Student: The target is a YhcH/YjgK/YiaL family protein from Desulfovibrio, and the binder is a minibinder of 63 residues.
Target sequence: MFIGTLARWKEDKKYFPDALNRAVDFLKSLDPEKALPGRYLIQENDIFANIECGTGKNENERRFELHHKYIDVQMLLTGHERQDITTASLNSLPVEDRIQKDDIAFYSVSESIHSITMHLGMFVIYFPGELHAPGLLIGDGKYKKVVVKVAAKLLQ
Starting binder sequence: MEYSEDYLRIEVELPKKYLDPDLTPEDYKEILESNFEDYELLDYEVEDDGDDEYIIRLYLKKR

Predicted structure:
């Protein structure tokens, strides 16, 4: 997991594979106010982005998820979003396993939970196997965000 | 997207449910183009995928 900013990426990118730099370059290309919700094919199915609108979820609706095939690069465009993470070791079976169909599985998490308030110009990288709970309520609870998916095989 | 630093191809699938029905696909092409200020638009394609979305392809060159 890496918490970065667009402003610092010039200095940080030397520690990351080129495929992640292509993802951040796409983030930099967006005008946050004008960005349209939709699916953006950047490098076919190897690198693509979803721009989406949503309403923040309450604690009761919070779901911790992970991926196996894709790295997530997530950035808030407009509005307000909180994302929760855990530092606990994964010791349970998933409560819902859609890895084969949708590259997503959900887990129950009860300890070592930390909150990330998303700010404009900030992004978060979630690597395969890293549990995160996106789209949580903070402020007025409405958001537009971008999720870039980078095939993990590109880092090998 | 092309691997060349000078050229970029982006294909965008826009769900019509998020779009203003009074605007044309060409209006949305102009909005999308405005997101890539560091690039010159060389060519574009607009496809109406029937019921649910527009597909817009942008062929861009870095300024």
């Amino acid at each position: 997991m890496f918490i970065g900013t667009l402003a610092r990426w010039k200095e940080d990118k030397k520690y990351f594979p080129d495929a992640l730099n292509r993802a951040v370059d796409f983030l930099k290309s967006l005008d946050p106010e004008k960005a349209l919700p939709g699916r953006y094919l950047i490098q076919e199915n190897d690198i693509f982005a979803n721009i989406e609108c949503g309403t923040g979820k309450n604690e009761n609706e919070r779901r911790f998820e992970l991926h196996h095939k894709y790295i997530d690069v997530q950035m808030l465009l407009t509005g307000h979003e909180r994302q929760d993470i855990t530092t606990a070791s994964l010791n349970s079976l998933p409560v819902e396993d859609r890895i084969q169909k949708d590259d997503i599985a959900f887990y129950s998490v009860s300890e070592s939970i930390h909150s990330i308030t998303m700010h404009l110009g900030m992004f978060v990288i979630y690597f395969p196997g890293e549990l995160h709970a996106p789209g949580l309520l903070i402020g007025d609870g409405k958001y537009k965000k971008v999720v870039v998916k980078v095939a993990a095989k590109l880092l090998q | 997207m092309e691997y060349s630093e000078d050229y970029l191809r982006i294909e965008v699938e826009l769900p019509k449910k998020y779009l203003d029905p009074d605007l044309t696909p060409e209006d949305y092409k102009e909005i999308l183009e405005s997101n890539f200020e560091d690039y010159e638009l060389l060519d574009y394609e607009v496809e109406d995928d029937g019921d649910d979305e527009y597909i817009i392809r942008l062929y861009l060159k870095k300024r």
How does this design sit on the target?

Tutor: Every structure and every binding effect we discuss is computed; nothing is measured. In the model, the binder's first strand pairs with a target strand: binder Glu11 and Glu13 form backbone hydrogen bonds with target Leu41 and Arg39. Between and beyond them, binder Val12 covers target Tyr40 and binder Leu14 covers target Leu36. Binder Tyr18 rests on target Pro37. The binder's helix adds Ile31 and Leu32 against target Leu36, and the Asn35 side chain hydrogen-bonds to the backbone of target Asp31. Just after the helix, binder Phe36 lies on target Ser29, and binder Glu37 sits near target Asp31, which has the same charge.

Student: Imagine a variant that differs from this parent only by p.Met1Leu and p.Phe36Val. How would its affinity compare?

Tutor: Met1 has no steady target contact, while Phe36 covers target Ser29. The prediction is plainly lower affinity, so the parent stays. Val36 loses Ser29, and Leu1 touches nothing. Valine is probably too small to replace the ring, though the two substitutions aren't separated.

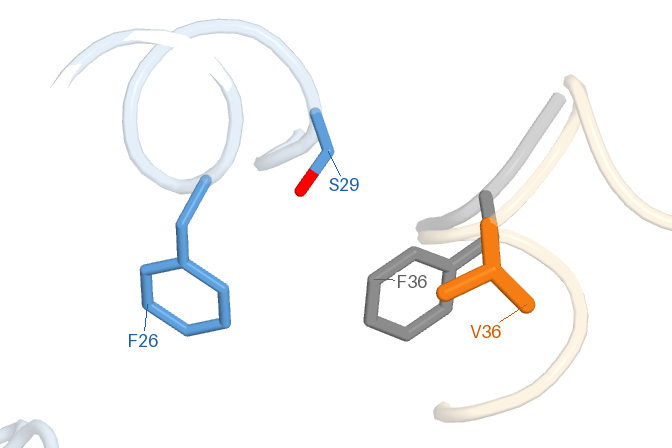
Close-up of p.Phe36Val, with the old side chain gray, the new one orange and target residues Phe26 and Ser29 blue. These views use one predicted model apiece and draw its polar contacts as dashes; the text goes by what most predictions agree on, which may be fewer bonds.

Student: Do p.Ile10Leu and p.Glu37Lys together do anything to binding?

Tutor: Ile10, in the first strand, only grazes target Phe26, Tyr40 and Leu41; Glu37 faces the like charge of target Asp31. Yes, the pair is predicted to strengthen binding plainly, and both substitutions enter the parent. Leu10 now rests on target Tyr40 and Ile42. Lys37 makes no steady contact, but the clash of like charges is gone, which may help.

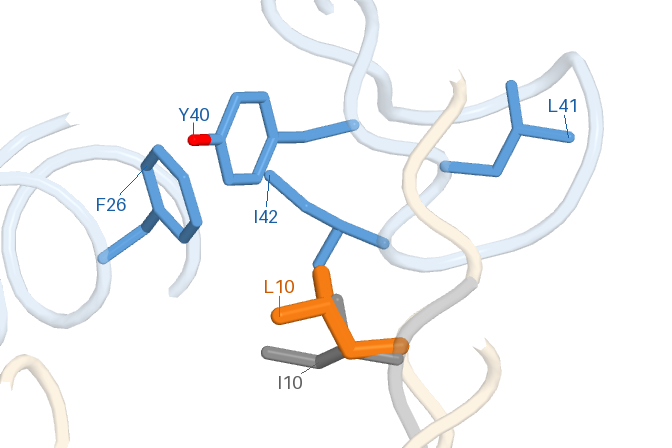
Close-up of p.Ile10Leu, with target residues Phe26, Tyr40, Leu41 and Ile42.

Student: Do p.Leu14Trp, p.Tyr28Phe, p.Ser34Gln and p.Asn35Asp affect how the binder binds?

Tutor: Leu14 covers target Leu36. On the helix, Tyr28 brushes target Leu36, Ser34 brushes target Lys34, and Asn35 touches target Leu30 and Asp31, with its side-chain hydrogen bond to the Asp31 backbone. They seem to: predicted binding weakens greatly, and the parent stays. The model finds no placement it can trust, so new contacts can't be read. Asp35 would bring a negative charge close to target Asp31, one plausible cause among four substitutions.

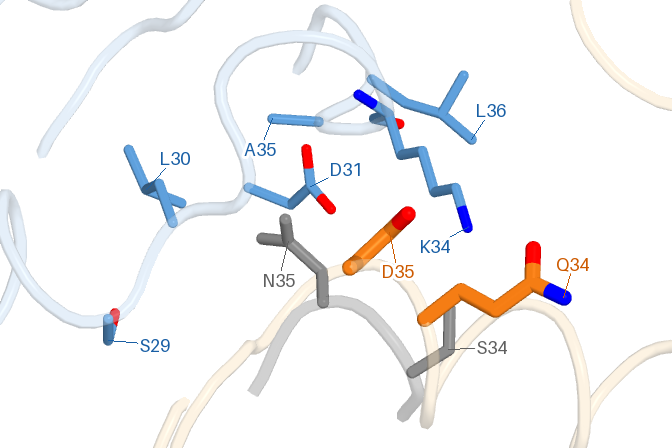
Close-up of p.Asn35Asp and p.Ser34Gln, with target residues Ser29, Leu30, Asp31, Lys34, Ala35 and Leu36.

Student: Tell me plainly whether p.Glu5Arg, p.Glu11Arg, p.Glu13Gln and p.Leu14Phe help or harm.

Tutor: Glu5 has no steady contact. Glu11 and Glu13 carry the strand pairing with target Leu41 and Arg39, and Leu14 covers target Leu36. They harm, by a large predicted margin, and the parent stays. Again no reliable placement emerges. Gln13 gives up a negative charge beside target Arg39, which may contribute, but the four can't be told apart.

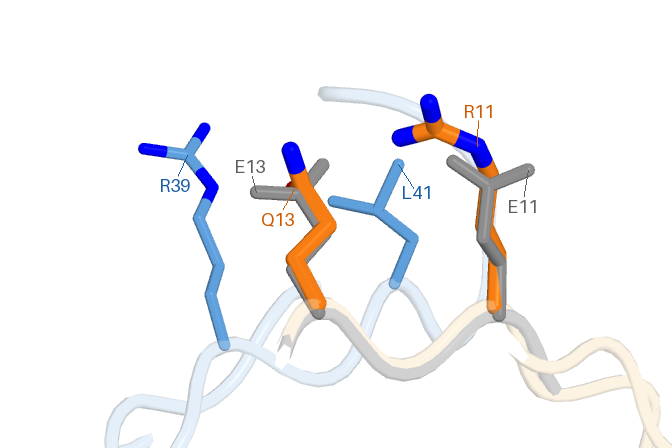
Close-up of p.Glu11Arg and p.Glu13Gln, with target residues Arg39 and Leu41.

Student: Is the variant with p.Tyr3Phe, p.Leu8Met, p.Leu10Lys and p.Glu11Thr expected to keep, gain or lose binding?

Tutor: Tyr3 brushes target Arg22 and Gln43, and Leu8 brushes target Ile42. Leu10 rests on target Tyr40 and Ile42, and Glu11 pairs with target Leu41. It is likely to lose a great deal of binding, by prediction, so the parent is unchanged. Thr11 keeps the pairing and its contact, but Phe3 and Met8 touch nothing steadily, and Lys10 shifts to target Phe26. On the helix, Leu32 lets go of target Leu36 and Tyr40. A charged lysine probably suits this greasy patch poorly.

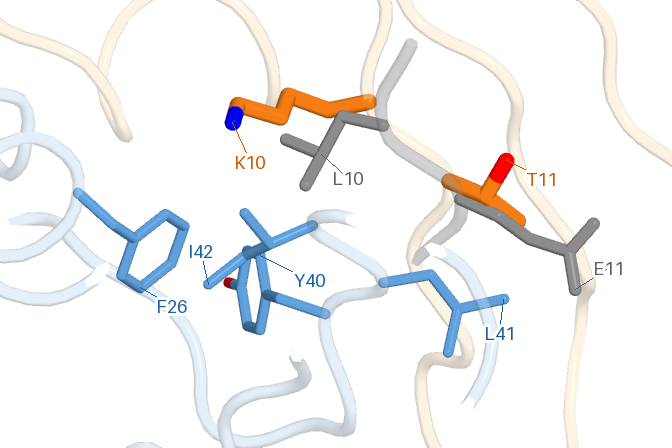
Close-up of p.Glu11Thr and p.Leu10Lys, with target residues Phe26, Tyr40, Leu41 and Ile42.

Student: Next, p.Val12Ile with p.Ile31Thr. How would the affinity compare with the parent's?

Tutor: Val12 covers target Tyr40, and Ile31 covers target Leu36. Plainly lower affinity is predicted; the parent stays. Yet Ile12 and Thr31 keep those same contacts. The changes are elsewhere: binder Leu10 swaps target Tyr40 for Phe26, Leu32 leaves Tyr40, and Asn35 trades its side-chain hydrogen bond for a backbone one with Asp31. The contacts don't clearly explain the loss.

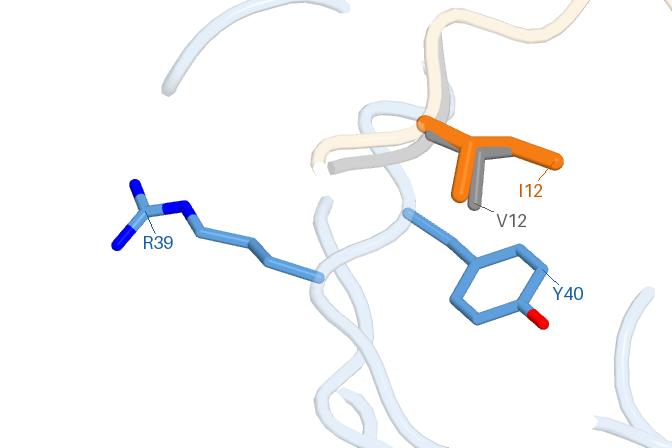
Close-up of p.Val12Ile, with target residues Arg39 and Tyr40.

Student: Does p.Val12Ile do anything when it comes with p.Asn35Ile instead?

Tutor: Val12 covers target Tyr40, while Asn35 touches target Leu30 and Asp31 and holds the Asp31 backbone through its side chain. Yes, the pair is predicted to strengthen binding greatly, and both substitutions join the parent. Ile12 stays on Tyr40. Ile35 lies against target Ala35, Leu36 and Tyr40, and its backbone hydrogen-bonds with Asp31. Binder Lys37 also gains a backbone hydrogen bond with target Ser29 and a contact with Asp31. A greasy side chain probably suits those greasy neighbours better than a polar one, though Ile35 is never tested alone.

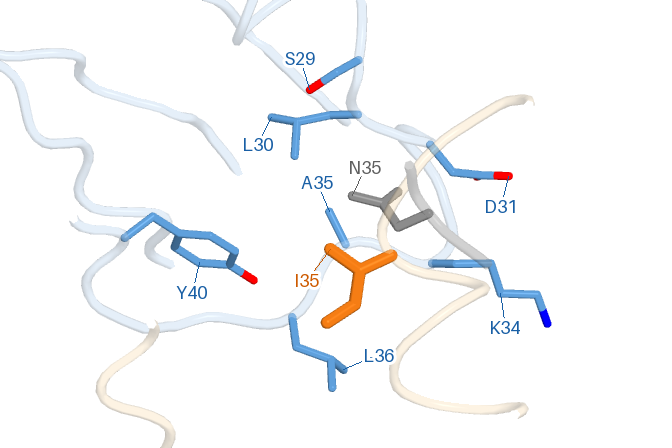
Close-up of p.Asn35Ile, with target residues Ser29, Leu30, Asp31, Lys34, Ala35, Leu36 and Tyr40.

Student: Do p.Ile31Thr and p.Tyr39His affect binding to the target?

Tutor: Ile31 now only grazes target Leu36; Tyr39, in the second strand, lies on target Ser29. They seem to: predicted binding weakens greatly, and the parent stays. Thr31 grazes Leu36 as before, but His39 has only a light touch on Ser29. Binder Ile35 also loses target Tyr40, and Lys37 loses Asp31. Histidine's smaller ring may cover less, but the pair isn't separated.

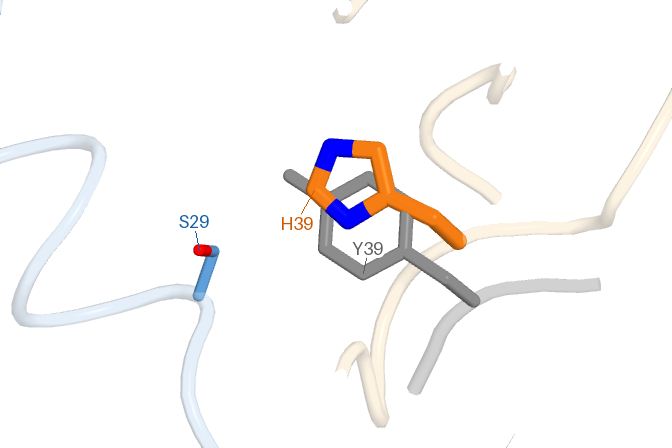
Close-up of p.Tyr39His, with target residue Ser29.

Student: Do p.Arg9Lys and p.Phe36His help or harm?

Tutor: Arg9 brushes target Ile42. Phe36 now covers target Ser29, Leu30 and Tyr40. They harm, with a large predicted loss, and the parent stays. No trustworthy placement is found, so the new contacts are unknown. Histidine is more polar than phenylalanine, a likely drawback beside Leu30 and Tyr40.

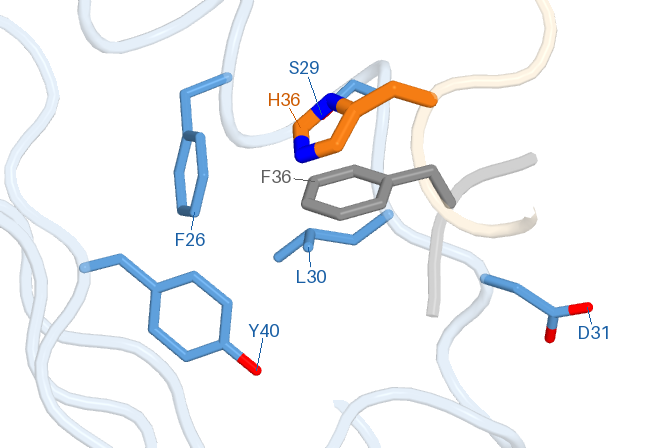
Close-up of p.Phe36His, with target residues Phe26, Ser29, Leu30, Asp31 and Tyr40.

Student: Is the variant with p.Tyr3His and p.Lys37Ser expected to keep, gain or lose binding?

Tutor: Tyr3, in the loop before the first strand, rests on target Arg22. Lys37 has its backbone hydrogen bond with target Ser29 and lies near Asp31. A large loss is predicted, so the parent stays. His3 keeps Arg22, but Ser37 has no steady contact at all. Serine lacks the positive charge that lysine offers Asp31, a likely part of the loss.

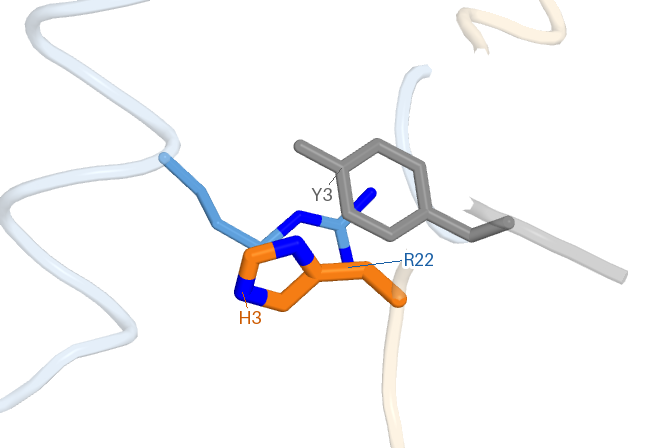
Close-up of p.Tyr3His, with the old binder laid onto the new pose and target residue Arg22 shown.

Student: Imagine p.Tyr3Thr and p.Ser34Gln as the only differences. What happens to affinity?

Tutor: Tyr3 rests on target Arg22, and Ser34 on target Lys34. Much lower affinity is predicted, and the parent stays. Thr3 touches nothing steadily. Gln34 gains a hydrogen bond to Lys34, but binder Ile35 loses target Tyr40 and Lys37 loses its backbone bond with Ser29. Threonine is probably too small to replace tyrosine's ring, though Gln34 may share the blame.

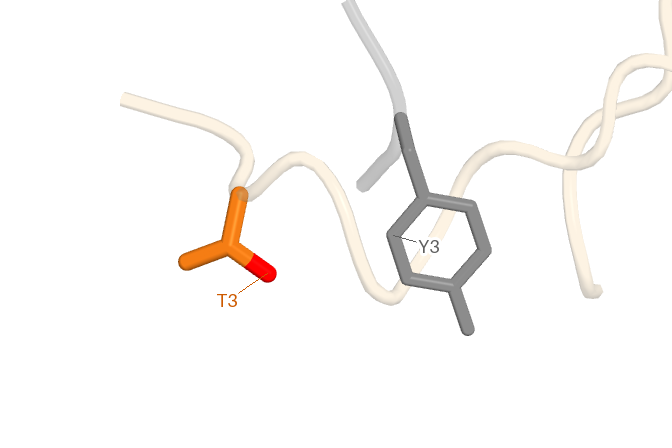
Close-up of p.Tyr3Thr, with the old binder laid onto the new pose and no target residue near enough to draw.

Student: Do p.Glu2Pro, p.Leu14Met, p.Tyr44Phe and p.Leu58Val do anything to binding?

Tutor: Only Leu14 has a steady contact, with target Leu36. Yes, the set is predicted to strengthen binding plainly, and all four substitutions enter the parent. Met14 keeps Leu36, and the other three still touch nothing. Nearby, binder Leu10 moves from target Tyr40 to Phe26, Ile35 leaves Tyr40, Phe36 leaves Ser29, and Lys37 gains Leu30. That mix of gains and losses doesn't explain the improvement, and no single substitution can claim it.

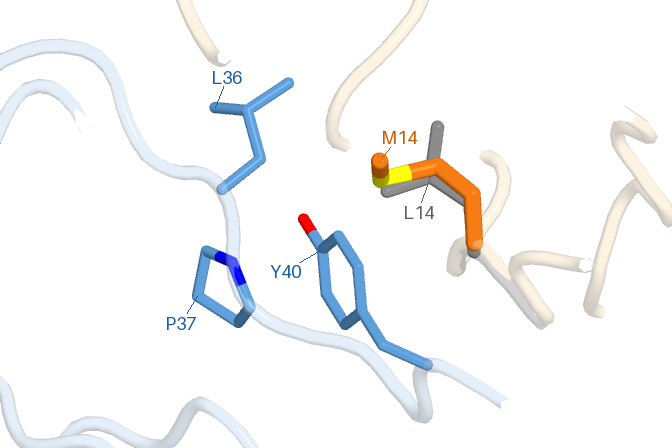
Close-up of p.Leu14Met, with target residues Leu36, Pro37 and Tyr40.

Student: Do p.Arg9Asp and p.Tyr54Phe affect how the binder binds?

Tutor: Arg9 brushes target Ile42; Tyr54, in the third strand, has no steady contact. They don't appear to: predicted binding is about the same, and the parent stays. Asp9 brushes target Leu41 and Ile42, and Phe54 touches nothing. Such slight contacts probably carry little weight.

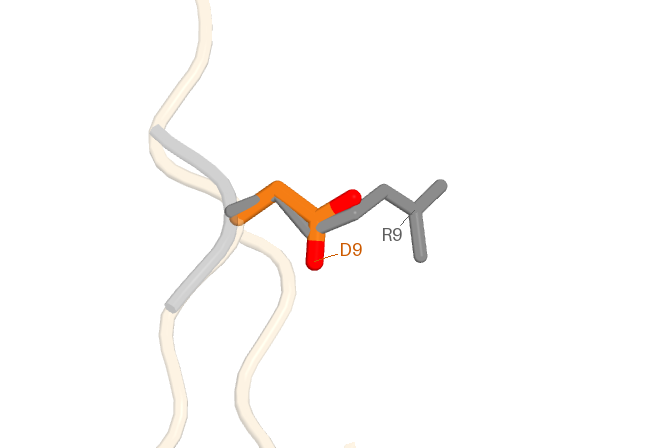
Close-up of p.Arg9Asp, with no target residue near enough to draw.

Student: Do p.Glu11Lys, p.Leu19Ala, p.Ile31Leu and p.Ser34His help or harm?

Tutor: Glu11 pairs with target Leu41, Leu19 and Ile31 brush target Leu36, and Ser34 rests on target Lys34. They harm, plainly, by prediction; the parent stays. Lys11, Leu31 and His34 keep their contacts, while Ala19 loses its own. Binder Leu10 also leaves target Phe26, and Lys37 leaves Leu30. Alanine's small size may matter, but the four aren't separated.

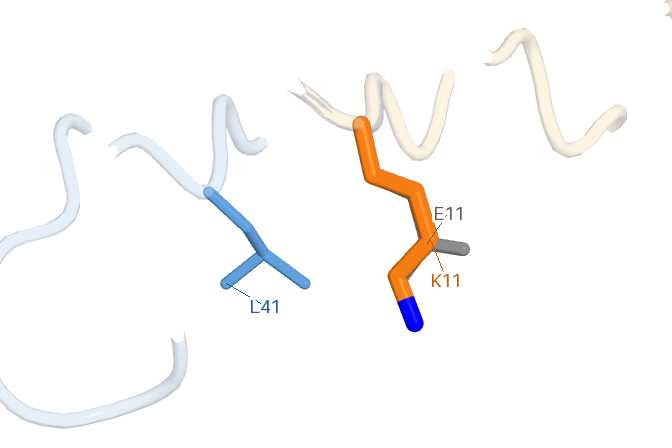
Close-up of p.Glu11Lys, with target residue Leu41.

Student: Is the variant with p.Glu13Val, p.Tyr18Glu, p.Phe36Gln and p.Tyr39Pro expected to keep, gain or lose binding?

Tutor: Glu13 pairs with target Arg39, Tyr18 covers target Leu36 and Pro37, Phe36 covers target Leu30 and Tyr40, and Tyr39 lies on target Ser29. A large loss is predicted, and the parent stays. There is no dependable placement to inspect. Four contact residues change at once, and polar or charged side chains at 18 and 36 probably suit their greasy neighbours badly.

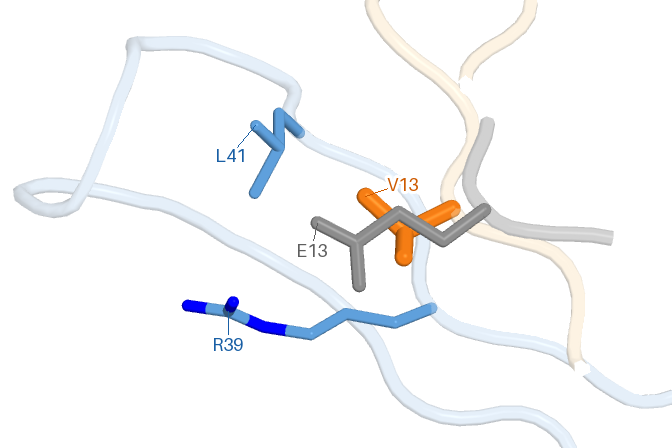
Close-up of p.Glu13Val, with target residues Arg39 and Leu41.

Student: How would affinity compare with only p.Glu33Ala and p.Tyr54Phe changed?

Tutor: Neither Glu33, on the helix, nor Tyr54 has a steady target contact. Plainly lower affinity is predicted, so the parent stays. Ala33 and Phe54 touch nothing either, so the contacts don't explain it. Phe54 looks harmless beside Asp9, which points suspicion at Ala33 without proving it.

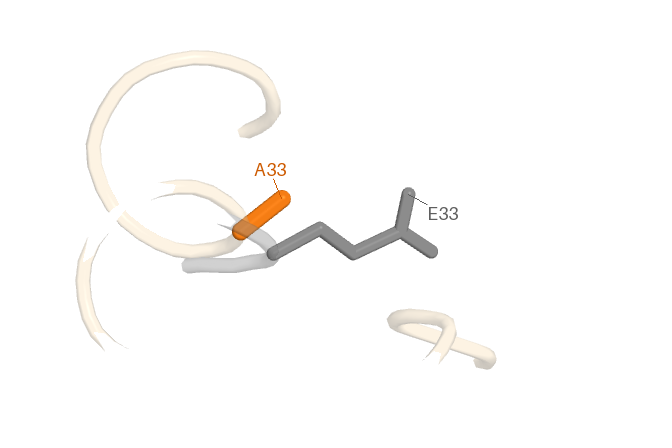
Close-up of p.Glu33Ala, with no target residue near enough to draw.

Student: Do p.Leu32Val and p.Tyr39His do anything?

Tutor: Leu32 no longer has a steady contact; Tyr39 lies on target Ser29. Yes, they plainly weaken binding, by prediction, and the parent stays. His39 keeps Ser29 this time and Val32 touches nothing, but binder Lys37 loses its backbone bond with Ser29 and its contact with Leu30, and Tyr3 loses target Asp25. Those losses may outweigh a new salt bridge between binder Glu5 and target Lys13.

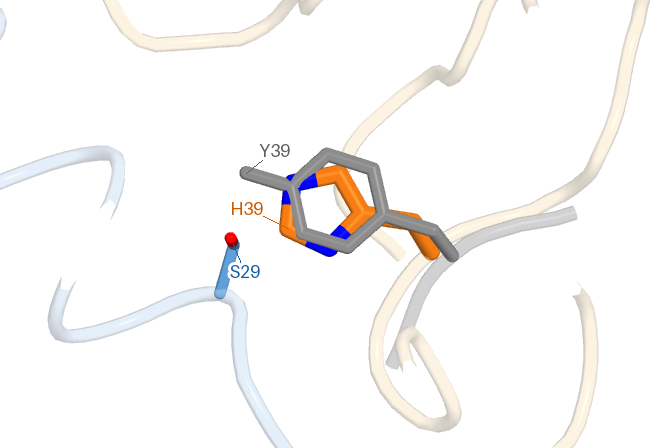
Close-up of p.Tyr39His in this variant, with target residue Ser29.

Student: Do p.Ser4Asn and p.Asp38Gly affect binding?

Tutor: Both positions are in loops without steady target contact. They don't appear to: the prediction is about the same, and the parent stays. Asn4 and Gly38 make no steady contact either, which fits a neutral result.

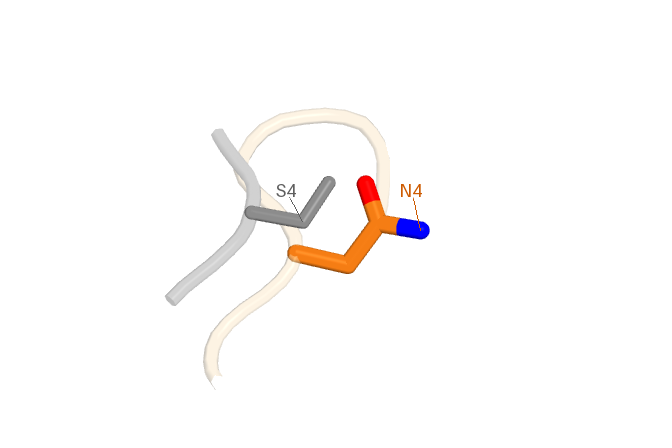
Close-up of p.Ser4Asn, with no target residue near enough to draw.

Student: Do p.Glu5Pro and p.Ile31Thr help or harm?

Tutor: Glu5 sits near the like charge of target Asp25, and Ile31 grazes target Leu36. Neither, really: predicted binding is about the same, and the parent stays. Pro5 rests on Asp25 without the charge clash, and Thr31 still grazes Leu36. Binder Phe36 regains target Ser29 and Ile35 regains Tyr40, but Lys37 loses Leu30, so the gains may be offset.

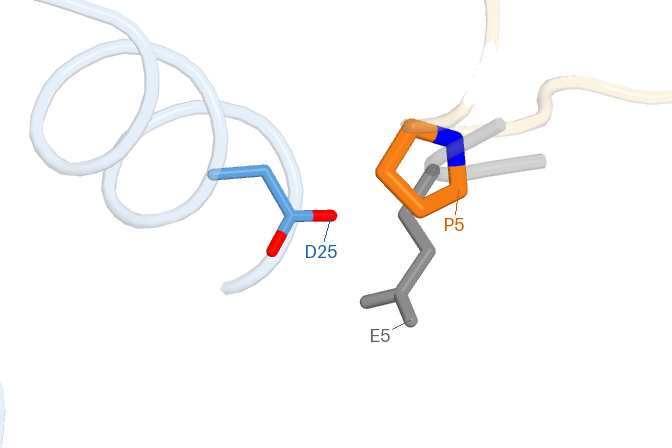
Close-up of p.Glu5Pro, with target residue Asp25.

Student: Which design is best overall?

Tutor: The current parent, predicted to bind far better than the start. It carries p.Glu2Pro, p.Ile10Leu, p.Val12Ile, p.Leu14Met, p.Asn35Ile, p.Glu37Lys, p.Tyr44Phe and p.Leu58Val.
Final binder sequence: MPYSEDYLRLEIEMPKKYLDPDLTPEDYKEILESIFKDYELLDFEVEDDGDDEYIIRVYLKKR

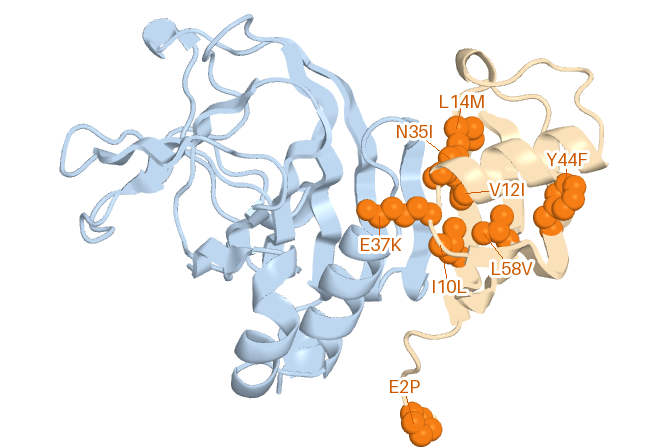
The whole final complex, target pale blue and binder pale orange, with the side chains that differ from the start as orange spheres.

Student: So what does this target want from a binder?

Tutor: The predictions favor a first strand paired with target Arg39 and Leu41 through binder positions 11 and 13. Pairing alone isn't enough, since variants that keep it at 11 still lose. Keep Glu13 near Arg39; both replacements sit in heavily losing sets. Along that strand, greasy side chains suit positions 10, 12 and 14: leucine, isoleucine and methionine in the best design. Lysine at 10 and large aromatics at 14 appear only in losing sets.

At the end of the helix, isoleucine at 35 suits target Ala35 and Leu36, while aspartate there risks repulsion from target Asp31. Next to it, keep phenylalanine at 36 and a positive lysine at 37. Tyrosines at 3, 18 and 39 also look worth keeping, since every variant that replaces one is predicted to lose, though always alongside another substitution. Positions 4, 9 and 38 look more forgiving, although lysine at 9 does appear in a losing pair. Avoid small or polar replacements where the binder covers greasy target surface, and negative charge near Asp31. Because most substitutions come in groups, treat these as leanings to test one at a time.